# Antibody variants against an ATP-dependent RecD-like DNA helicase

The target was an ATP-dependent RecD-like DNA helicase, represented by this sequence: MIAAQKNSRPAATSFICVLRRAAFVAPNSFYQVLYVQVLEAPFAKKQAEITVVGRFGQLKVGQAYRFIGYWQTRARFGNQFRAVDYQEVREDLHGQE

The starting antibody Fv was: VH: QVQLVESGGGVVQPGRSLRLSCAASGFSISVIEVHWVRQAPGKGLEWVAVIFVLSGKKYSVDSVKGRFTISRDNSKNTLFLQMNSLRAEDTAVYYCAKARGYYMESDAFDVWGQGTTVTVSS VL: QSVLTQPPSVSAAPGQKVTISCSGSSSNIGKLGVSWYQQLPGTAPKLLIYDNDERPSGIPDRFSGSKSGTSTTLGITGLQTGDEADYYCGTEDDSIKGVVFGGGTKLTVL

All structures and effects described here were predicted by a structural model, and none was verified by measurement.

## CDR-H3 and the light-chain loops

The H:Met104Trp variant was compared with the starting design, the initial template, and its predicted binding was judged worse. (H: and L: mark the antibody's heavy and light chains, each numbered sequentially; target residues have no prefix.) In CDR-H3, methionine had packed against Val33 and Phe77, whereas the tryptophan variant could not be placed reliably. A rigid double ring probably did not fit where a flexible chain had.

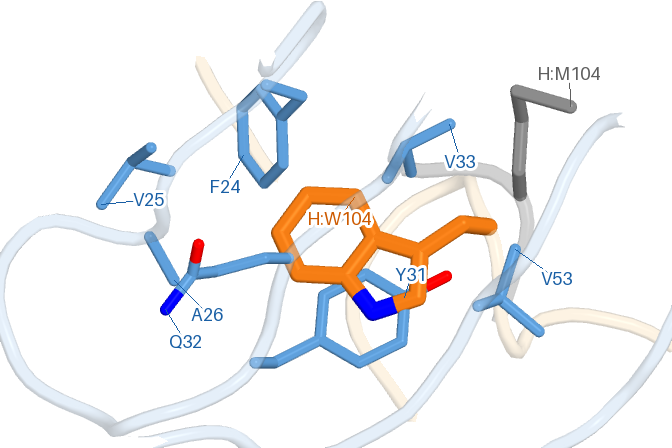
H:Met104Trp is laid onto the template's pose near Phe24, Tyr31 and Val33, with the old side chain gray, the new one orange and target residues blue. Here and below, any dashes link polar atoms that lie close in one sampled model; only those that persist from model to model count as bonds in the text.

L:Leu32Asn, in CDR-L1, seemed to hurt predicted binding. Leucine had rested on Thr73 and Arg74, and with asparagine the model found no dependable pose. The smaller, polar amide may have offered too little packing surface.

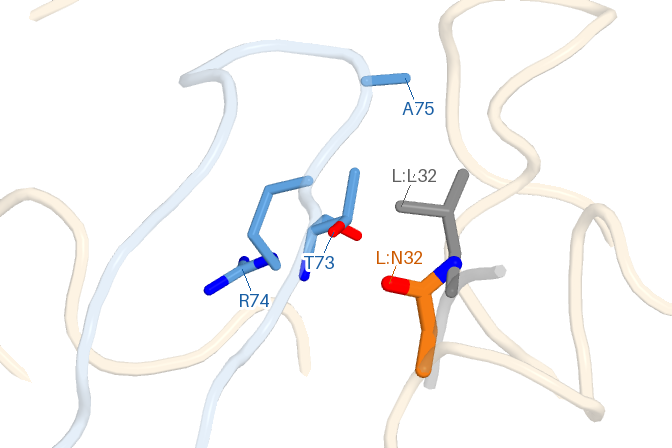
L:Leu32Asn is shown with target Thr73, Arg74 and Ala75.

L:Lys97Glu, in CDR-L3, had no appreciable effect on computed binding. Lysine's hydrogen bond to the Ala75 backbone gave way to glutamate packing on Arg76. That arginine also gained a contact with H:Tyr59 but lost its salt bridge to H:Glu33, so gains and losses may have cancelled.

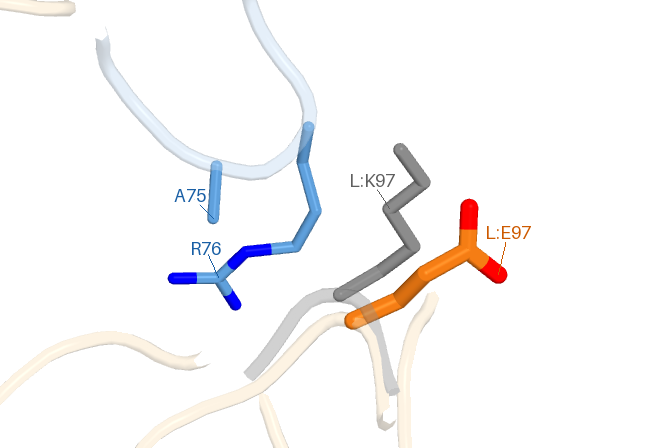
L:Lys97Glu is shown with target Ala75 and Arg76.

In the L:Asp51Glu variant, the antibody's modelled hold on the target was essentially unchanged. This CDR-L2 aspartate had no persistent target contact, and the variant's pose was uncertain. Lengthening an acid that was not engaged plausibly mattered little, and the template stayed as it was.

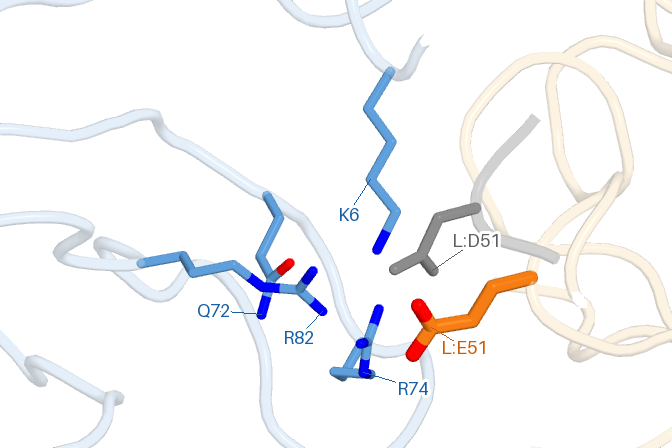
L:Asp51Glu is shown with target Lys6, Gln72, Arg74 and Arg82.

## The target patch around Phe24 and Tyr31

Set against the template, the H:Tyr102Arg variant was predicted to bind worse. This CDR-H3 tyrosine had lain across Phe24, Ala26, Ser29 and Tyr31, while arginine yielded no trustworthy pose. A flexible, charged side chain was probably a poor substitute for a ring on this uncharged, partly aromatic patch.

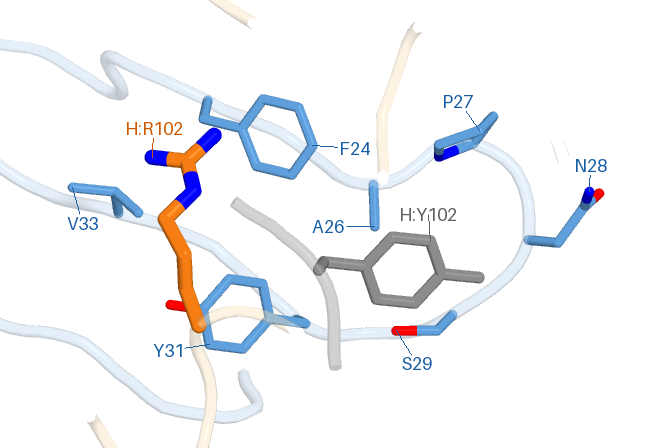
H:Tyr102Arg is laid onto the template's pose near target Phe24, Ala26, Ser29 and Tyr31.

H:Tyr102Val appeared to hurt binding in the model. No reliable arrangement emerged to replace the tyrosine's contacts. Valine is hydrophobic but short and branched, which suggested that the patch needed reach and a broad face as well as nonpolar character.

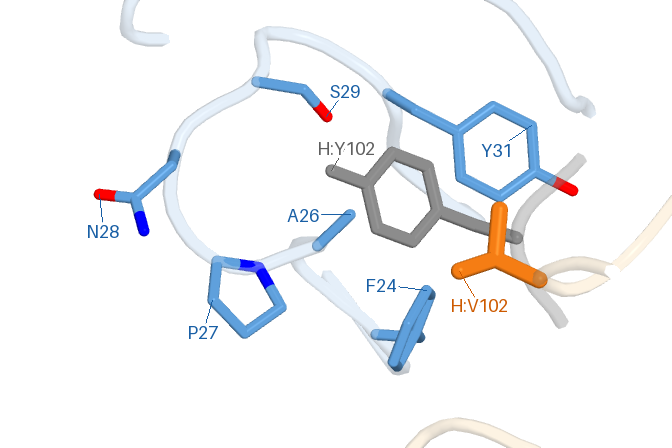
H:Tyr102Val is shown with target Phe24, Ala26, Ser29 and Tyr31.

## The target segment from Thr73 to Phe77

L:Leu32His improved predicted binding and was carried into the template. Histidine kept leucine's packing on Thr73 and Arg74, extended it to Ala75 and formed a hydrogen bond to the Thr73 backbone. Elsewhere, H:Tyr59 and L:Lys97 came to rest on Arg76, which lost its salt bridge to H:Glu33. Asparagine can also form hydrogen bonds but had fared worse here, so the likely advantage was a polar group built into a ring that could also pack.

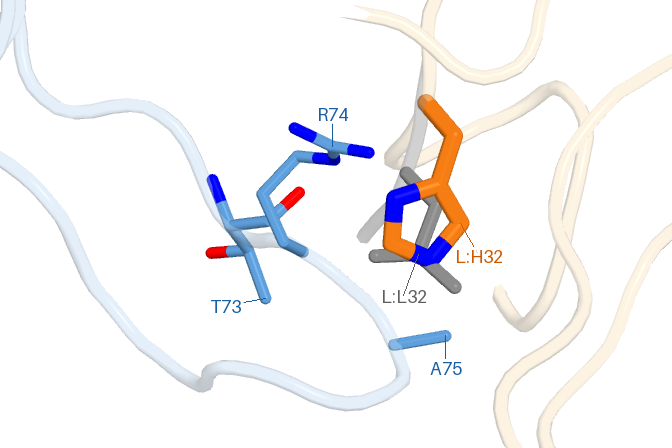
L:Leu32His is shown with target Thr73, Arg74 and Ala75.

In the H:Ser106Trp variant, the computed hold on the target was far weaker than in the new template. This CDR-H3 serine had only grazed Arg74, and the tryptophan variant could not be positioned with confidence. With so little contact to lose, crowding was the likelier cause: a small residue can matter for the room it leaves.

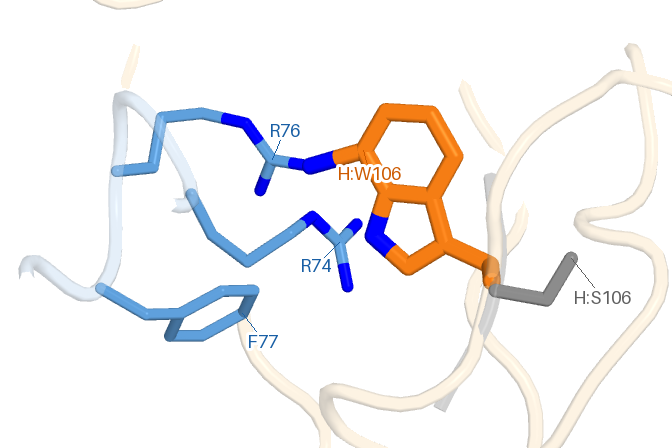
H:Ser106Trp is shown with target Arg74, Arg76 and Phe77.

The L:Asp94Glu variant was weighed against the template, and its predicted binding was judged better. In CDR-L3, aspartate had scarcely reached Ala75. Glutamate packed against it, and L:Lys97 gained a hydrogen bond to the Ala75 backbone. The extra methylene apparently supplied reach without altering charge, and the mutation joined L:Leu32His in the template.

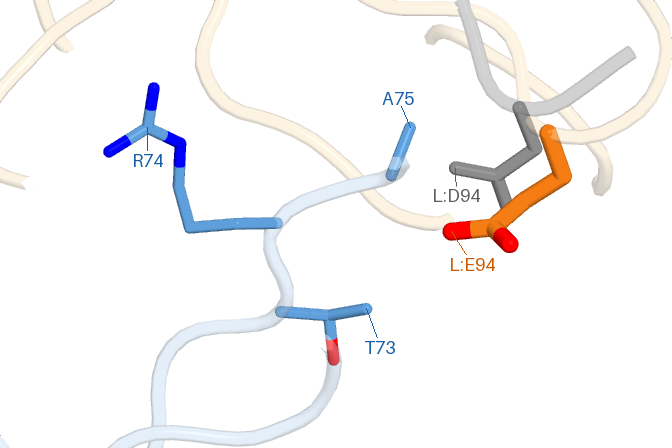
L:Asp94Glu is shown with target Thr73, Arg74 and Ala75.

H:Met104Phe seemed to hurt modelled binding severely. In this template, methionine packed on Val33 and Phe77 and made a backbone hydrogen bond to Arg74; phenylalanine left the pose unresolved. Together with the tryptophan result, this suggested that the site accepted a slender hydrophobic chain more readily than a ring.

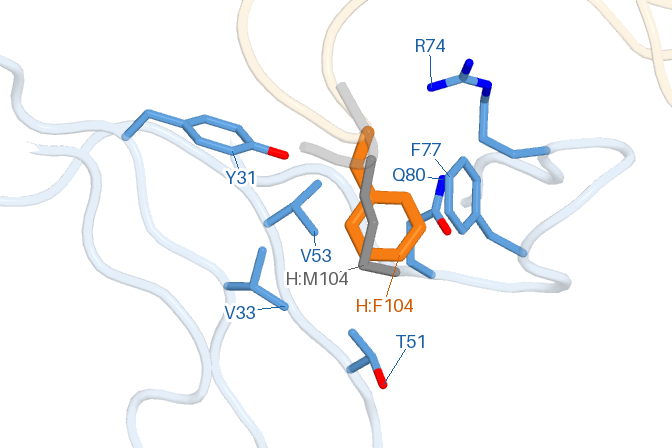
H:Met104Phe is shown with target Val33, Arg74, Phe77 and Gln80.

L:Asp93Ile, in CDR-L3, weakened predicted binding. Both side chains only brushed Ala75, so direct contact did not explain the difference. Arg76, however, lost its packing with H:Tyr59 and its salt bridge to L:Glu92, while gaining one to H:Glu33. Removing an acid near this basic segment may have acted indirectly, through that rearrangement.

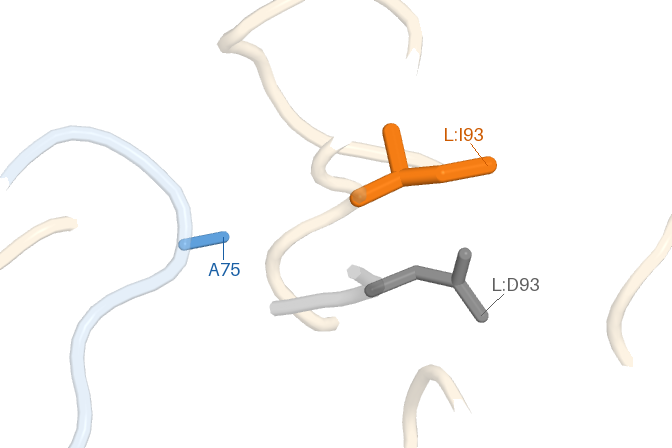
L:Asp93Ile is shown with target Ala75.

In the H:Phe52Asp variant, the antibody's predicted hold was far stronger, and this variant became the template. The CDR-H2 phenylalanine had packed on Arg76 and Phe77, which aspartate hardly touched. Arg76 gained a salt bridge to H:Glu33 and packing with H:Val50, giving up its salt bridge to L:Glu92 and its contact with L:Lys97. Replacing a bulky ring with a small acid probably let the arginine settle against the heavy chain in more negative surroundings. A side chain can make contacts and still obstruct a better arrangement.

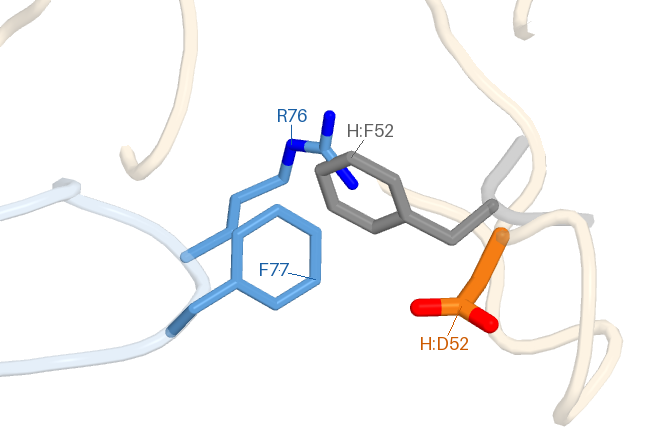
H:Phe52Asp is shown with target Arg76 and Phe77.

## The tyrosines of CDR-H3

Compared with this template, the H:Tyr102Thr variant was judged far worse in computed binding. Threonine retained packing on Tyr31 but lost Phe24, Ala26 and Ser29. As with arginine and valine, the simplest reading was that the replacement could not cover the patch as the aromatic ring had.

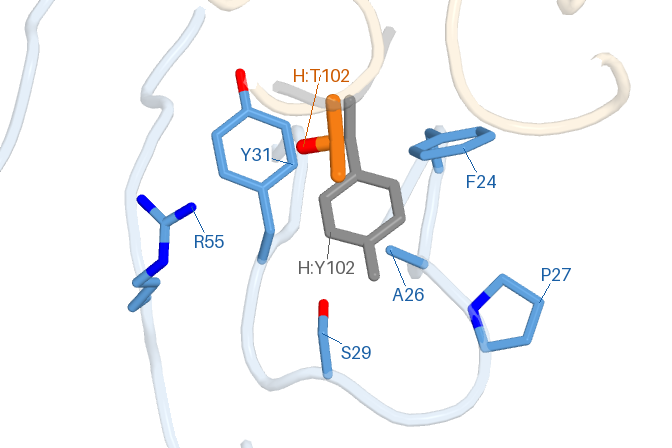
H:Tyr102Thr is shown with target Phe24, Ala26, Ser29 and Tyr31.

H:Tyr103Lys appeared to do great harm to predicted binding. Lysine preserved the backbone hydrogen bond to Tyr31 and the packing on Phe77, but lost Phe24. A backbone hydrogen bond gained between H:Glu105 and Tyr31 did not compensate. The tyrosine's value probably lay in an uncharged ring that met both target phenylalanines.

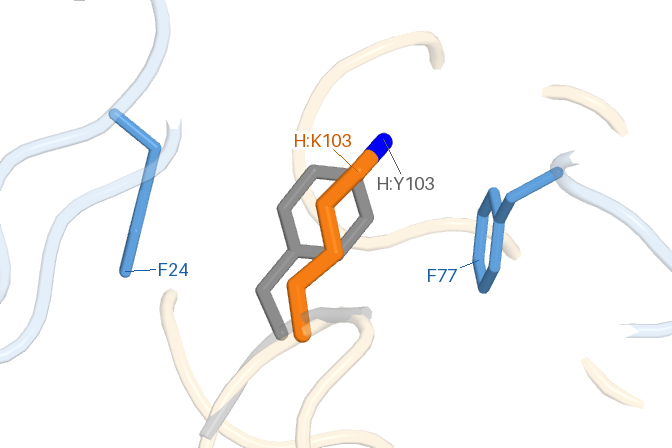
H:Tyr103Lys is shown with target Phe24 and Phe77.

## The heavy chain beside target Arg76 and Phe77

H:Tyr59Glu, in CDR-H2, had little effect on modelled binding and was not kept. Glutamate packed on Arg76 as tyrosine had, without forming a salt bridge. Placing an acid beside this arginine was apparently not sufficient for a gain.

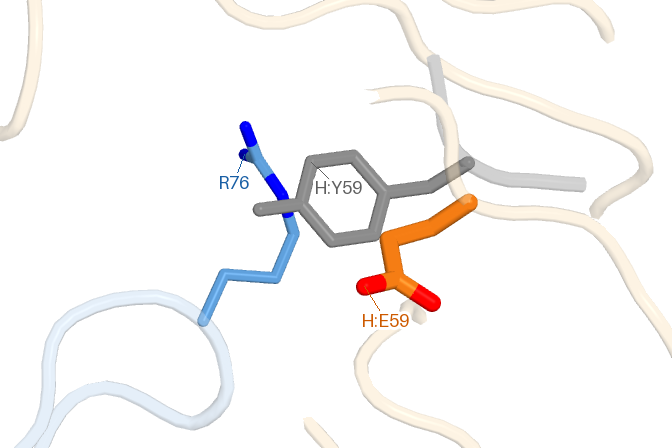
H:Tyr59Glu is shown with target Arg76.

In the H:Met104Glu variant, the expected hold on the target was weaker. Glutamate kept methionine's packing on Val33 and Phe77 and its backbone hydrogen bond to Arg74. It also added a hydrogen bond to Gln80, while H:Asp52 gained a salt bridge to Arg76. The contacts alone therefore did not explain the result. One possibility was that stripping water from a carboxylate beside hydrophobic residues cost more than the new bonds returned.

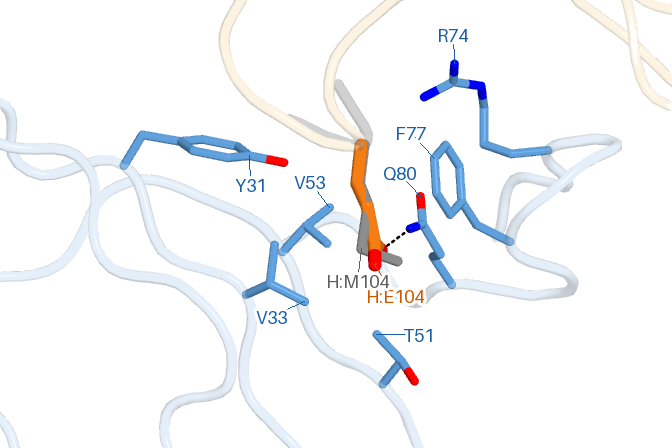
H:Met104Glu is shown with target Val33, Arg74, Phe77 and Gln80.

## CDR-L2 and the start of the target chain

The L:Glu54Tyr variant was compared with the template, and its predicted binding was judged about equivalent. Glutamate had made no lasting target contact, whereas tyrosine packed on Arg9 and L:Asp53 gained a salt bridge to the same residue. These contacts may have been too exposed to add much, and the template was retained.

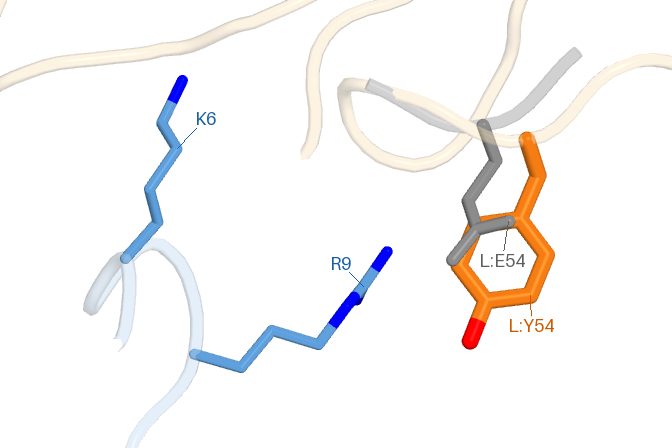
L:Glu54Tyr is shown with target Lys6 and Arg9.

L:Asp53Gln seemed not to matter for computed binding and was not carried forward. Aspartate's hydrogen bond to Ser8 was replaced by a glancing contact with Asn7, while L:Asp51 gained a salt bridge to Arg82. CDR-L2 appeared able to exchange polar partners at little cost or benefit.

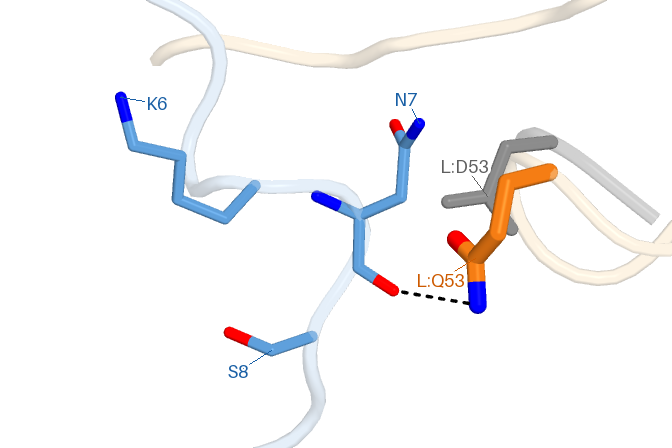
L:Asp53Gln is shown with target Lys6, Asn7 and Ser8.

## The interface as a whole

The best design of the series carried L:Leu32His, L:Asp94Glu and H:Phe52Asp. It was predicted to bind far better than the starting antibody, and its interface was modelled with confidence.

Its sequence was: VH: QVQLVESGGGVVQPGRSLRLSCAASGFSISVIEVHWVRQAPGKGLEWVAVIDVLSGKKYSVDSVKGRFTISRDNSKNTLFLQMNSLRAEDTAVYYCAKARGYYMESDAFDVWGQGTTVTVSS VL: QSVLTQPPSVSAAPGQKVTISCSGSSSNIGKHGVSWYQQLPGTAPKLLIYDNDERPSGIPDRFSGSKSGTSTTLGITGLQTGDEADYYCGTEDESIKGVVFGGGTKLTVL

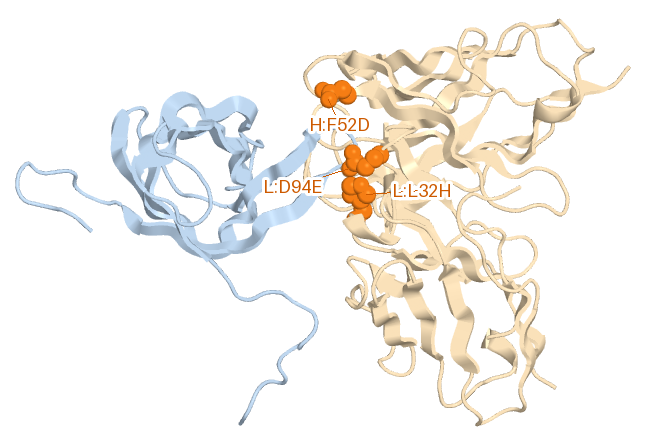
The whole final complex is shown with the target pale blue, the antibody pale orange and the side chains that differ from the start as orange spheres.

The predictions favored a binder that covered the target's hydrophobic residues with CDR-H3. They preferred the aromatic H:Tyr102 across Phe24, Ala26, Ser29 and Tyr31, the aromatic H:Tyr103 against Phe24 and Phe77, and the flexible, uncharged H:Met104 against Val33 and Phe77. H:Val31 added packing on Phe24 and Pro27, although it was never varied.

Acids met the target's arginines in the final model: H:Glu33 paired with Arg76, H:Asp107 with Arg74 and Arg76, L:Glu92 with Arg74, and H:Glu105 with Arg55. These antibody positions were not varied either. Among those that were, the predictions favored a small acid at H:52 near Arg76, a ring capable of hydrogen bonding at L:32 beside Thr73, and glutamate's reach at L:94 toward Ala75.

The predictions disfavored short or positively charged replacements for H:Tyr102, lysine at H:103, aromatic rings or a negative charge at H:104, bulk at H:106, asparagine at L:32 and isoleucine in place of L:Asp93. The mutations tried in CDR-L2, at H:59 and at L:97 left predicted binding about the same, making these the likeliest places to tolerate change.